Researcher: The target is a YlxR family protein from Clostridia: MSTRRQKRQPLRTCIACREKREQRELLRVTASKDGDVALDSEQKLPGRGAYLCCRHECVAKARKRDLLRRALKCSIPEEIWKDIESAVADVSSLDGESTCSDVSGRDSVANAGSNRP

The starting minibinder is: TPKEPFNDYLDIIQQIVDSAELLDFSKDEKIELLEESLVMYKNFIAMGYNDVDDEEYIEKAKAKLAELRAQQ

The two are predicted to dock like this:
């Protein structure tokens, strides 16, 4: 077997459940210095970042308790919550090797294969 | 991007401060690595990066650095 190495990433804390996970396993939501909020799929955007598990329970708690606004110190547009929820739904339906950082935010209810017309 | 190099330093900080210590690091090496990490953090802040967890670990890094220096 050829060696397949992924660089270890630092641990980050989910703002909802407070569990520590590798950064790539979490959703990163950023606020720029201008107050623009984005779901940072590639985890590269500058700004203040907060991390959240790709789990409905964590997203629901964060939304109910306004945890992203408190962590990022700015208002969170509804569009961003919809993007987060779509990313969680996509991960839940994919199973296997996908991580939250790999999900583009496309909503899919049932996915038995990789190609969809 | 500047975030990937800082991730390496953040991982080192976490190893030093969270008791998952690397047996290969001497006290002087830990001091040097923590000092480097604090410089890198200032650069990341200047470039606009400041994740929620970063502040916690940077404060732990400063506290650990002071502790290690006091042992000299």
């Amino acid at each position: 077997m050829s060696t397949r190495r992924q660089k270890r990433q630092p641990l980050r804390t989910c703002i909802a459940c407070r569990e520590k996970r590798e950064q790539r396993e979490l959703l990163r939501v950023t606020a720029s210095k201008d107050g623009d909020v984005a779901l940072d799929s590639e985890q590269k955007l500058p700004g203040r970042g907060a991390y959240l598990c790709c789990r409905h329970e964590c997203v629901a708690k964060a939304r109910k308790r306004d945890l992203l606004r408190r962590a990022l110190k700015c208002s969170i547009p509804e569009e961003i919550w919809k993007d987060i929820e779509s990313a969680v739904a996509d991960v839940s339906s994919l199973d296997g090797e996908s991580t939250c950082s790999d999900v583009s935010g496309r909503d899919s209810v049932a996915n038995a294969g990789s190609n969809r017309p | 991007t500047p975030k990937e190099p800082f991730n390496d330093y953040l991982d080192i900080i976490q190893q030093i401060v969270d008791s998952a210590e690397l047996l290969d690091f001497s006290k002087d090496e830990k001091i040097e690595l923590l000092e480097e990490s604090l410089v890198m953090y200032k650069n990341f802040i200047a470039m606009g990066y400041n994740d929620v967890d970063d502040e916690e670990y940077i404060e732990k890094a400063k506290a650990k650095l002071a502790e290690l220096r006091a042992q000299q």

Modeller: All structures and effects on binding here are computed predictions, not measurements.

Researcher: Is Y49Q+D53Q predicted to be deleterious to binding?

Modeller: Yes, severely. In the starting design, binder loop residue Tyr49 rests against the target's Leu45 and Pro46 and hydrogen-bonds to its Lys44 backbone. Asp53, in binder helix 3, lies against target Arg12 and Thr13 and bonds to the Thr13 backbone. The variant has no reliable docking position, and either mutation could be responsible. The start remains the template, the best design so far.

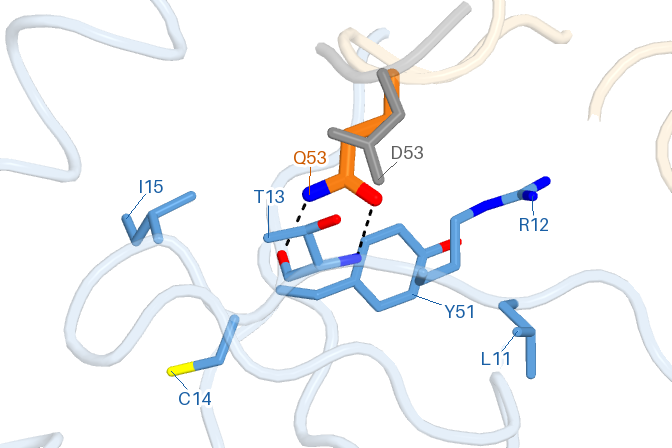
D53Q near target Arg12 and Thr13, with the old side chain gray, the new one orange and target residues blue. Throughout, dashed lines are the polar contacts of just the one model drawn; the discussion ignores those that don't recur across predictions.

Researcher: State whether T1S is favourable or unfavourable for predicted binding.

Modeller: Favourable, so this becomes the template. The binder's terminal Thr1 has no persistent target contact, whereas Ser1 sits against target Lys44. Binder Lys3 also gains a hydrogen bond to target Tyr51. Dropping threonine's methyl group may let the chain end settle closer.

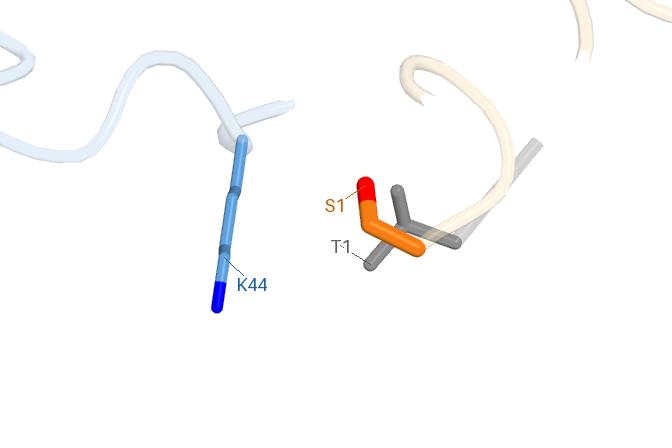
T1S beside target Lys44.

Researcher: Is the K3R variant modelled as a poorer binder than the template?

Modeller: Yes, poorer, so it is set aside. In binder helix 1, either side chain lies near the positive target residues Arg12 and Arg28 and hydrogen-bonds to target Tyr51. Arginine adds a bond to the target's Gln43 backbone and leans on its Lys44, while binder Tyr49 loses its bond to that lysine's backbone. This exchange does not clearly explain the decline.

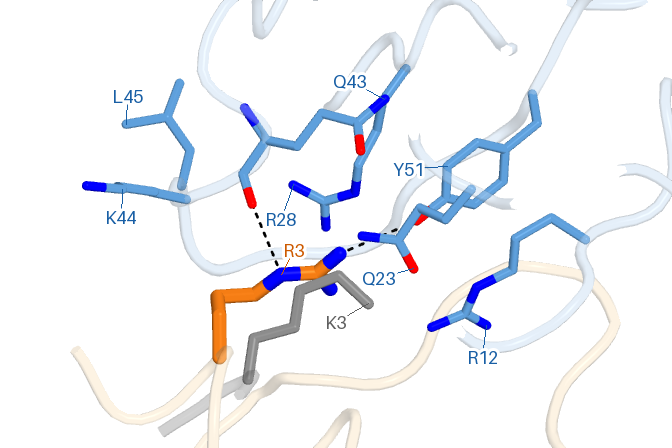
K3R among target Arg12, Arg28, Gln43, Lys44 and Tyr51.

Researcher: Is K3L+F25Y+N50G predicted to improve on the template?

Modeller: No, it is a large step backward. Binder Leu3 still touches the target, but its side chain cannot hydrogen-bond to target Tyr51. In the binder loop, Asn50 bonds through its backbone to target Gly47 and Arg48, which Gly50 only grazes. Binder position 25 has no lasting contact either way. The lost bonds may matter, but no single mutation can be blamed.

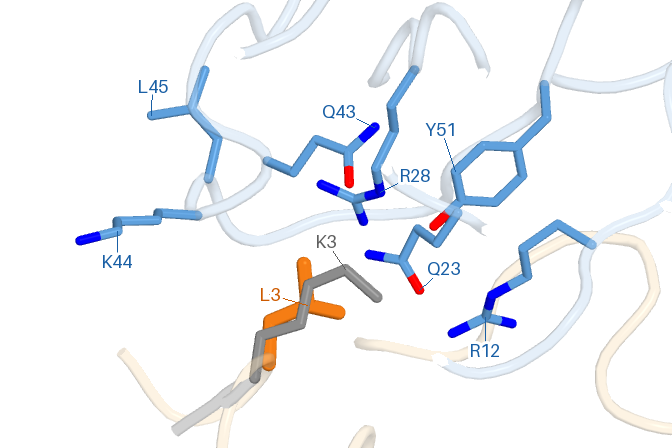
K3L near target Arg28, Gln43, Lys44 and Tyr51.

Researcher: Does V52G+D53P make the binder stickier in the predictions?

Modeller: No, far less sticky, with no dependable bound arrangement. Binder Val52 normally pairs backbone to backbone with target Gly49 and nestles against target Ala50. Glycine removes that side chain and loosens the loop, while proline removes the carboxylate and backbone NH of binder Asp53. Either could disrupt the fit.

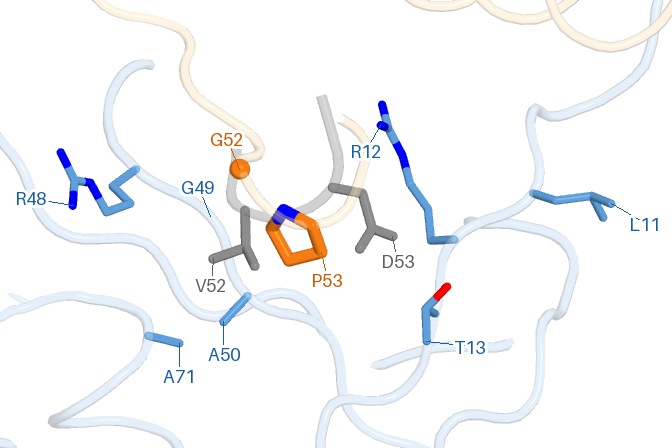
V52G+D53P with target Arg12, Thr13, Gly49 and Ala50.

Researcher: Tell me if D51T compromises predicted binding.

Modeller: Yes, badly. Binder loop residue Asp51 forms salt bridges with target Arg12 and Arg28, and hydrogen-bonds to the target's Tyr51 and Gly49 backbone. With threonine, the binder cannot be placed confidently. This suggests that the arginine pair needs a negative partner.

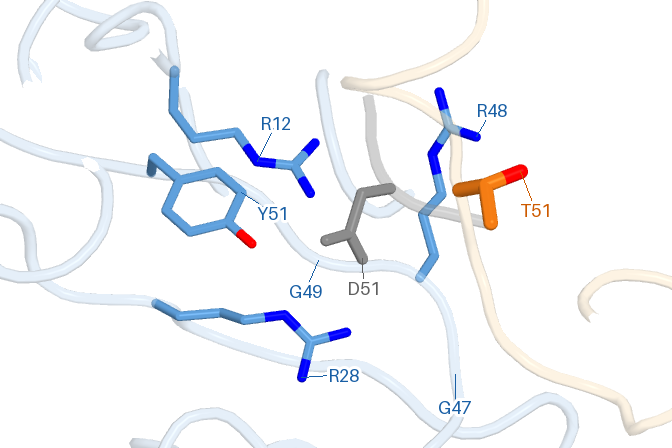
D51T laid onto the template's pose, near target Arg12, Arg28 and Tyr51.

Researcher: Is D51Y expected to be deleterious to binding?

Modeller: Yes, strongly, and no convincing complex emerges. Tyrosine can stack against arginine, but it lacks aspartate's charge and is probably too bulky for this polar site.

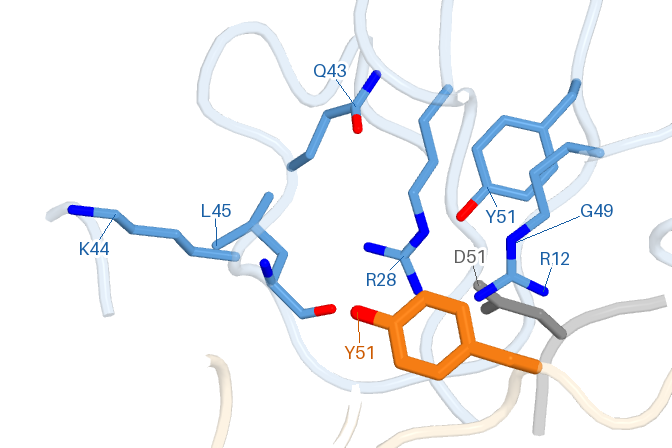
D51Y overlaid on the template's pose, with target Arg12, Arg28 and Tyr51.

Researcher: Is Y49A favourable or unfavourable for modelled binding?

Modeller: Very unfavourable. Binder Ala49 merely brushes target Gly47, giving up the ring's contact with target Leu45 and Pro46 and the bond to the Lys44 backbone. Binder Ser1 and Lys3 lose contacts too. The large ring seems to cover a nonpolar patch and help seat the binder's N-terminus.

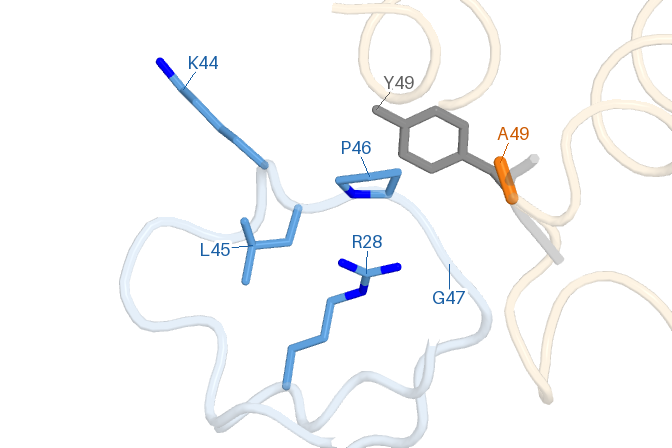
Y49A facing target Lys44, Leu45, Pro46 and Gly47.

Researcher: Is the D8P variant a poorer predicted binder than the template?

Modeller: Yes, poorer. Asp8 in binder helix 1 forms a salt bridge with target Lys7, while proline makes no stable contact. The binder shifts, bringing its Phe6 against target Gln23 and its Ile12 against target Arg5, and its Ser1 leaves target Lys44. Both the lost charge and proline's tendency to distort helices could contribute.

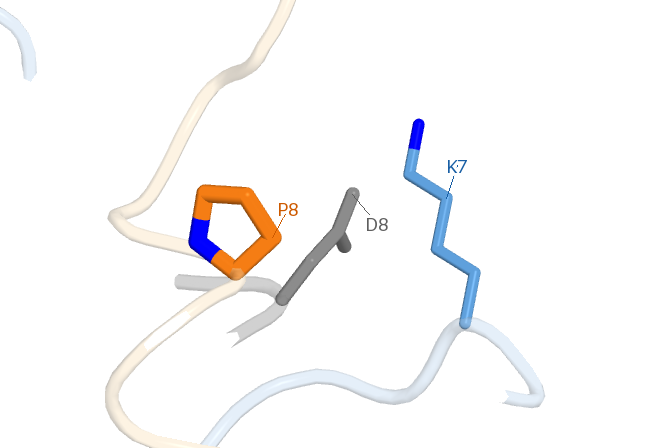
D8P beside target Lys7.

Researcher: Is K3R+F6K+N50G predicted to be an improvement on the template?

Modeller: Yes, an improvement, and all three mutations carry forward. Binder Gly50 now pairs its backbone with target Gly49, where Asn50 paired with target Gly47. Binder Arg3 keeps the bond to target Tyr51, and binder Leu10 and Asp51 gain packing against target Arg12. Binder Lys6 replaces a phenylalanine that had no steady contact, putting positive charge near that same arginine, which is no obvious benefit. Since K3R fares worse alone and N50G appears in a much poorer variant, the gain may depend on the combination.

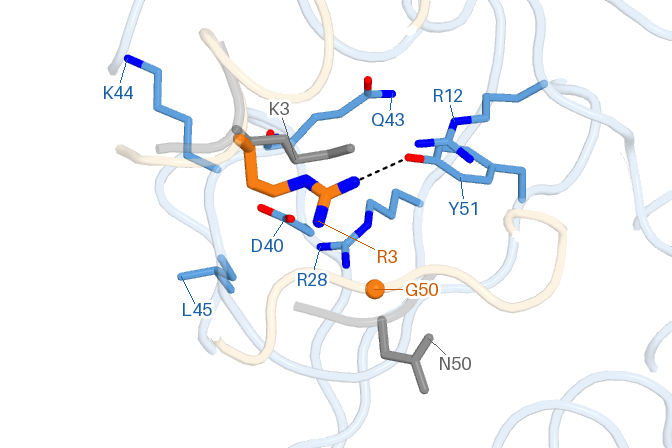
K3R+N50G with target Arg12, Arg28, Lys44 and Tyr51.

Researcher: Is N7V+D8Q+Y41W expected to make the binder stickier?

Modeller: No, much less sticky. Binder Val7 touches target Pro10 as Asn7 does, but Gln8 gives up the salt bridge to target Lys7. In binder helix 2, Trp41 loses Tyr41's glancing contact with target Arg12. The backbone pairing of binder Gly50 also disappears. The lost charge pair is a plausible contributor, though it is not isolated.

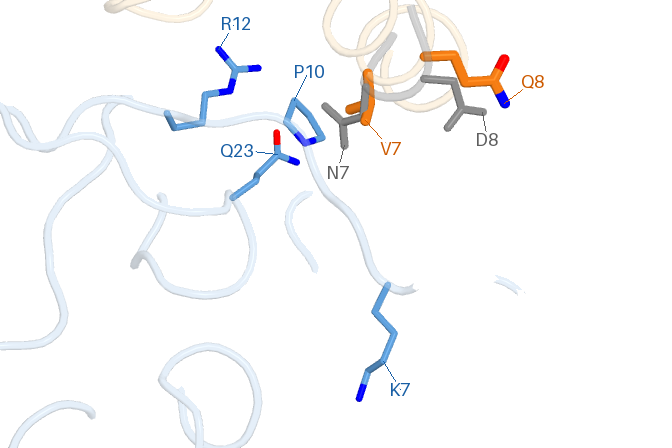
N7V+D8Q near target Lys7 and Pro10.

Researcher: Tell me if D11E+D53F+E56R compromises computed binding.

Modeller: Yes, greatly, leaving no trustworthy pose. In the template, binder Asp11, Asp53 and Glu56 form salt bridges with target Arg8, Arg12 and Lys20, respectively. Glu11 keeps its charge, but Phe53 removes one and Arg56 reverses another, probably leaving helix 3 ill suited to this basic surface.

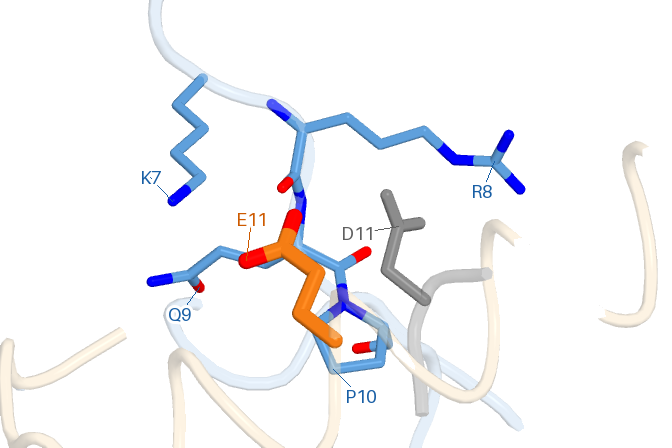
D11E laid onto the template's pose, beside target Lys7, Arg8, Gln9 and Pro10.

Researcher: Is Y41Q+D53S deleterious to predicted binding?

Modeller: Yes, highly deleterious, and the binder's placement becomes uncertain. Binder Tyr41 only skims target Arg12, whereas Asp53 pairs with its charge and bonds to the target's Thr13 backbone. Losing the aspartate seems the likelier cause, although the tyrosine might support the binder's fold.

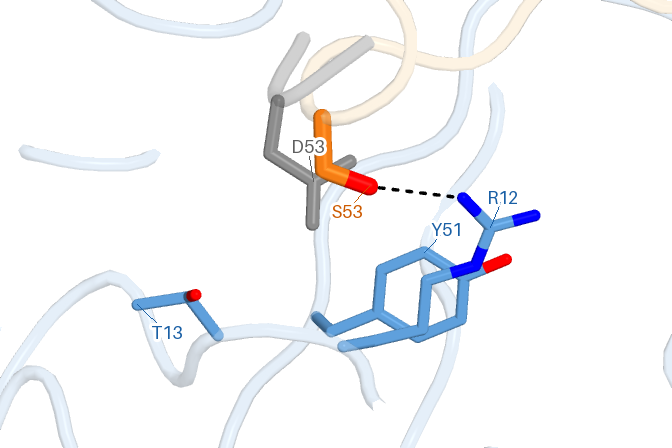
D53S near target Arg12, Thr13 and Tyr51.

Researcher: State whether D11N+K27L is favourable or unfavourable in the predictions.

Modeller: Favourable, and both mutations join the template. In binder helix 1, Asn11 trades aspartate's salt bridge with target Arg8 for a hydrogen bond to that residue's backbone, staying against target Pro10. Position 27, in binder helix 2, has no regular target contact before or after. That salt bridge appears dispensable, but the contacts do not reveal which mutation helps.

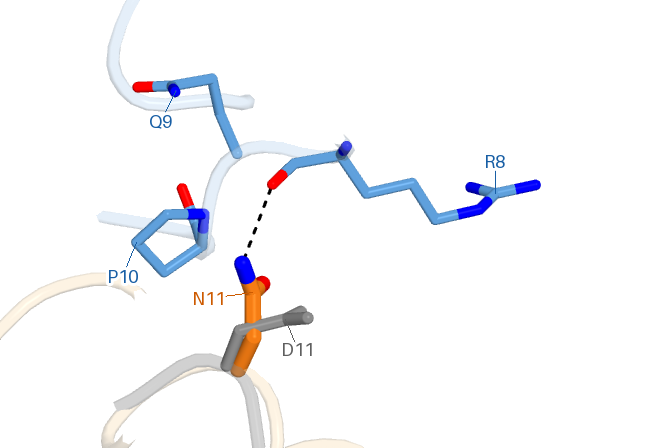
D11N alongside target Arg8, Gln9 and Pro10.

Researcher: Is the D51K variant expected to bind more poorly than the template?

Modeller: Yes, far more poorly, with no credible docking. Lysine puts a positive charge where binder Asp51 bridges target Arg12 and Arg28, presumably turning attraction into repulsion.

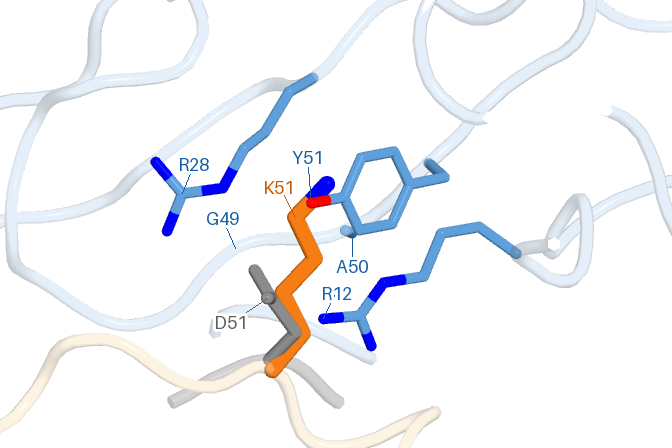
D51K superimposed on the template's pose, near target Arg12, Arg28 and Tyr51.

Researcher: Do the predictions make K6L+N11S+Y41R an improvement on the template?

Modeller: No, a major step backward. Binder Leu6 removes a positive charge near target Arg12, but Arg41 introduces another. Binder Ser11 keeps the bond to the target's Arg8 backbone. Elsewhere, binder Gly50, Glu56 and Tyr57 lose hydrogen bonds to target Gly49, Thr13 and Leu11, respectively. The loop and helix 3 may sit less well, though the responsible mutation is unclear.

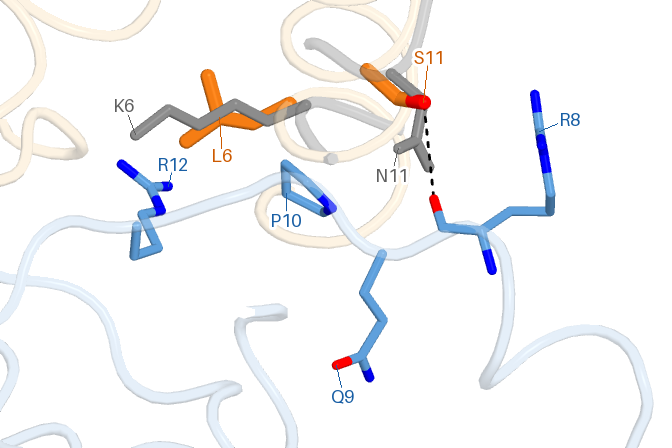
K6L+N11S with target Arg8, Pro10 and Arg12.

Researcher: Does Y49L+G50Y+E56Q make the modelled binder stickier?

Modeller: No, far less sticky. Binder Tyr50 retains the backbone pairing and adds contact with target Gly47 and Arg48, but Leu49 no longer holds target Leu45 and Pro46. Binder Gln56 still bonds to target Thr13 but forfeits the salt bridges to target Arg18 and Lys20. The loss at position 49 echoes Y49A, although the other mutations may share the blame.

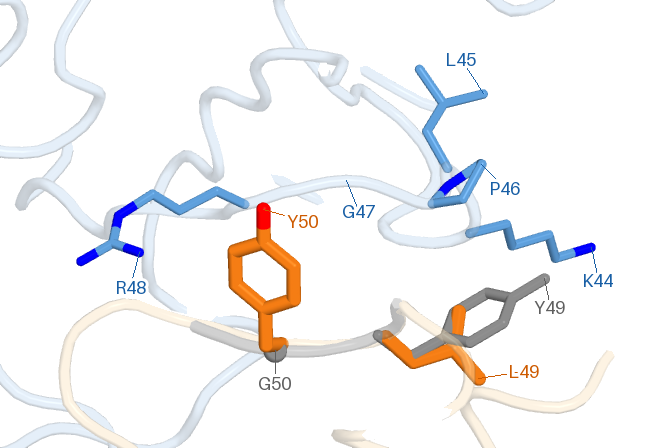
Y49L+G50Y near target Leu45, Pro46, Gly47 and Arg48.

Researcher: Tell me if D51N+D53S compromises predicted binding.

Modeller: Yes, severely, and no well-defined complex remains. Asparagine nearly matches the shape of binder Asp51, but neither new residue carries the charge that pairs with target Arg12. That fits a need for acidic side chains, without separating the two mutations.

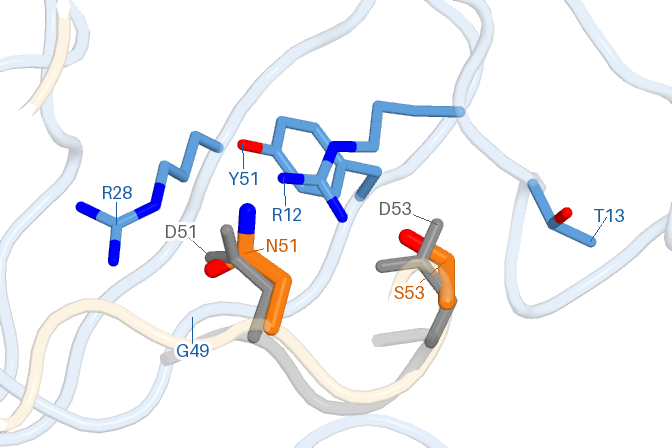
D51N+D53S laid onto the template's pose, with target Arg12, Thr13 and Arg28.

Researcher: Which design comes out best overall?

Modeller: The one carrying T1S+K3R+F6K+D11N+K27L+N50G, which has a confidently modelled interface and is predicted to bind far better than the start: SPREPKNDYLNIIQQIVDSAELLDFSLDEKIELLEESLVMYKNFIAMGYGDVDDEEYIEKAKAKLAELRAQQ

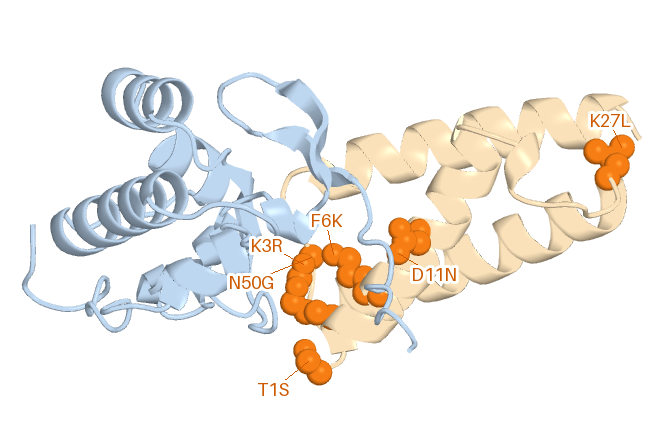
The final complex, with the target pale blue, the binder pale orange and side chains that differ from the start as orange spheres.

Researcher: What does this target want from a binder?

Modeller: The predictions favour acidic side chains facing its basic surface. The clearest case is binder Asp51, between target Arg12 and Arg28. Binder Asp53 and Asp54 also pair with Arg12, and Glu56 with target Arg18 and Lys20. Every variant replacing Asp53 or Glu56 fares far worse, though always with other mutations present.

They also favour a binder loop whose Gly48, Gly50 and Val52 pair with the target backbone at Gly47 and Gly49, while the binder's aromatic Tyr49 covers target Leu45 and Pro46. At the binder's N-terminal end, a small Ser1 suits target Lys44, Asp8 meets target Lys7, and Asn7, Leu10, Asn11 and Gln14 gather around target Pro10. Binder Arg3, Lys6 and Gly50 are supported only as a set, as are Asn11 and Leu27.

The predictions argue against neutral or positive residues at binder position 51, smaller side chains at 49 and proline in the contacting helices. Less certainly, they discourage neutralising Asp8 or replacing Tyr41.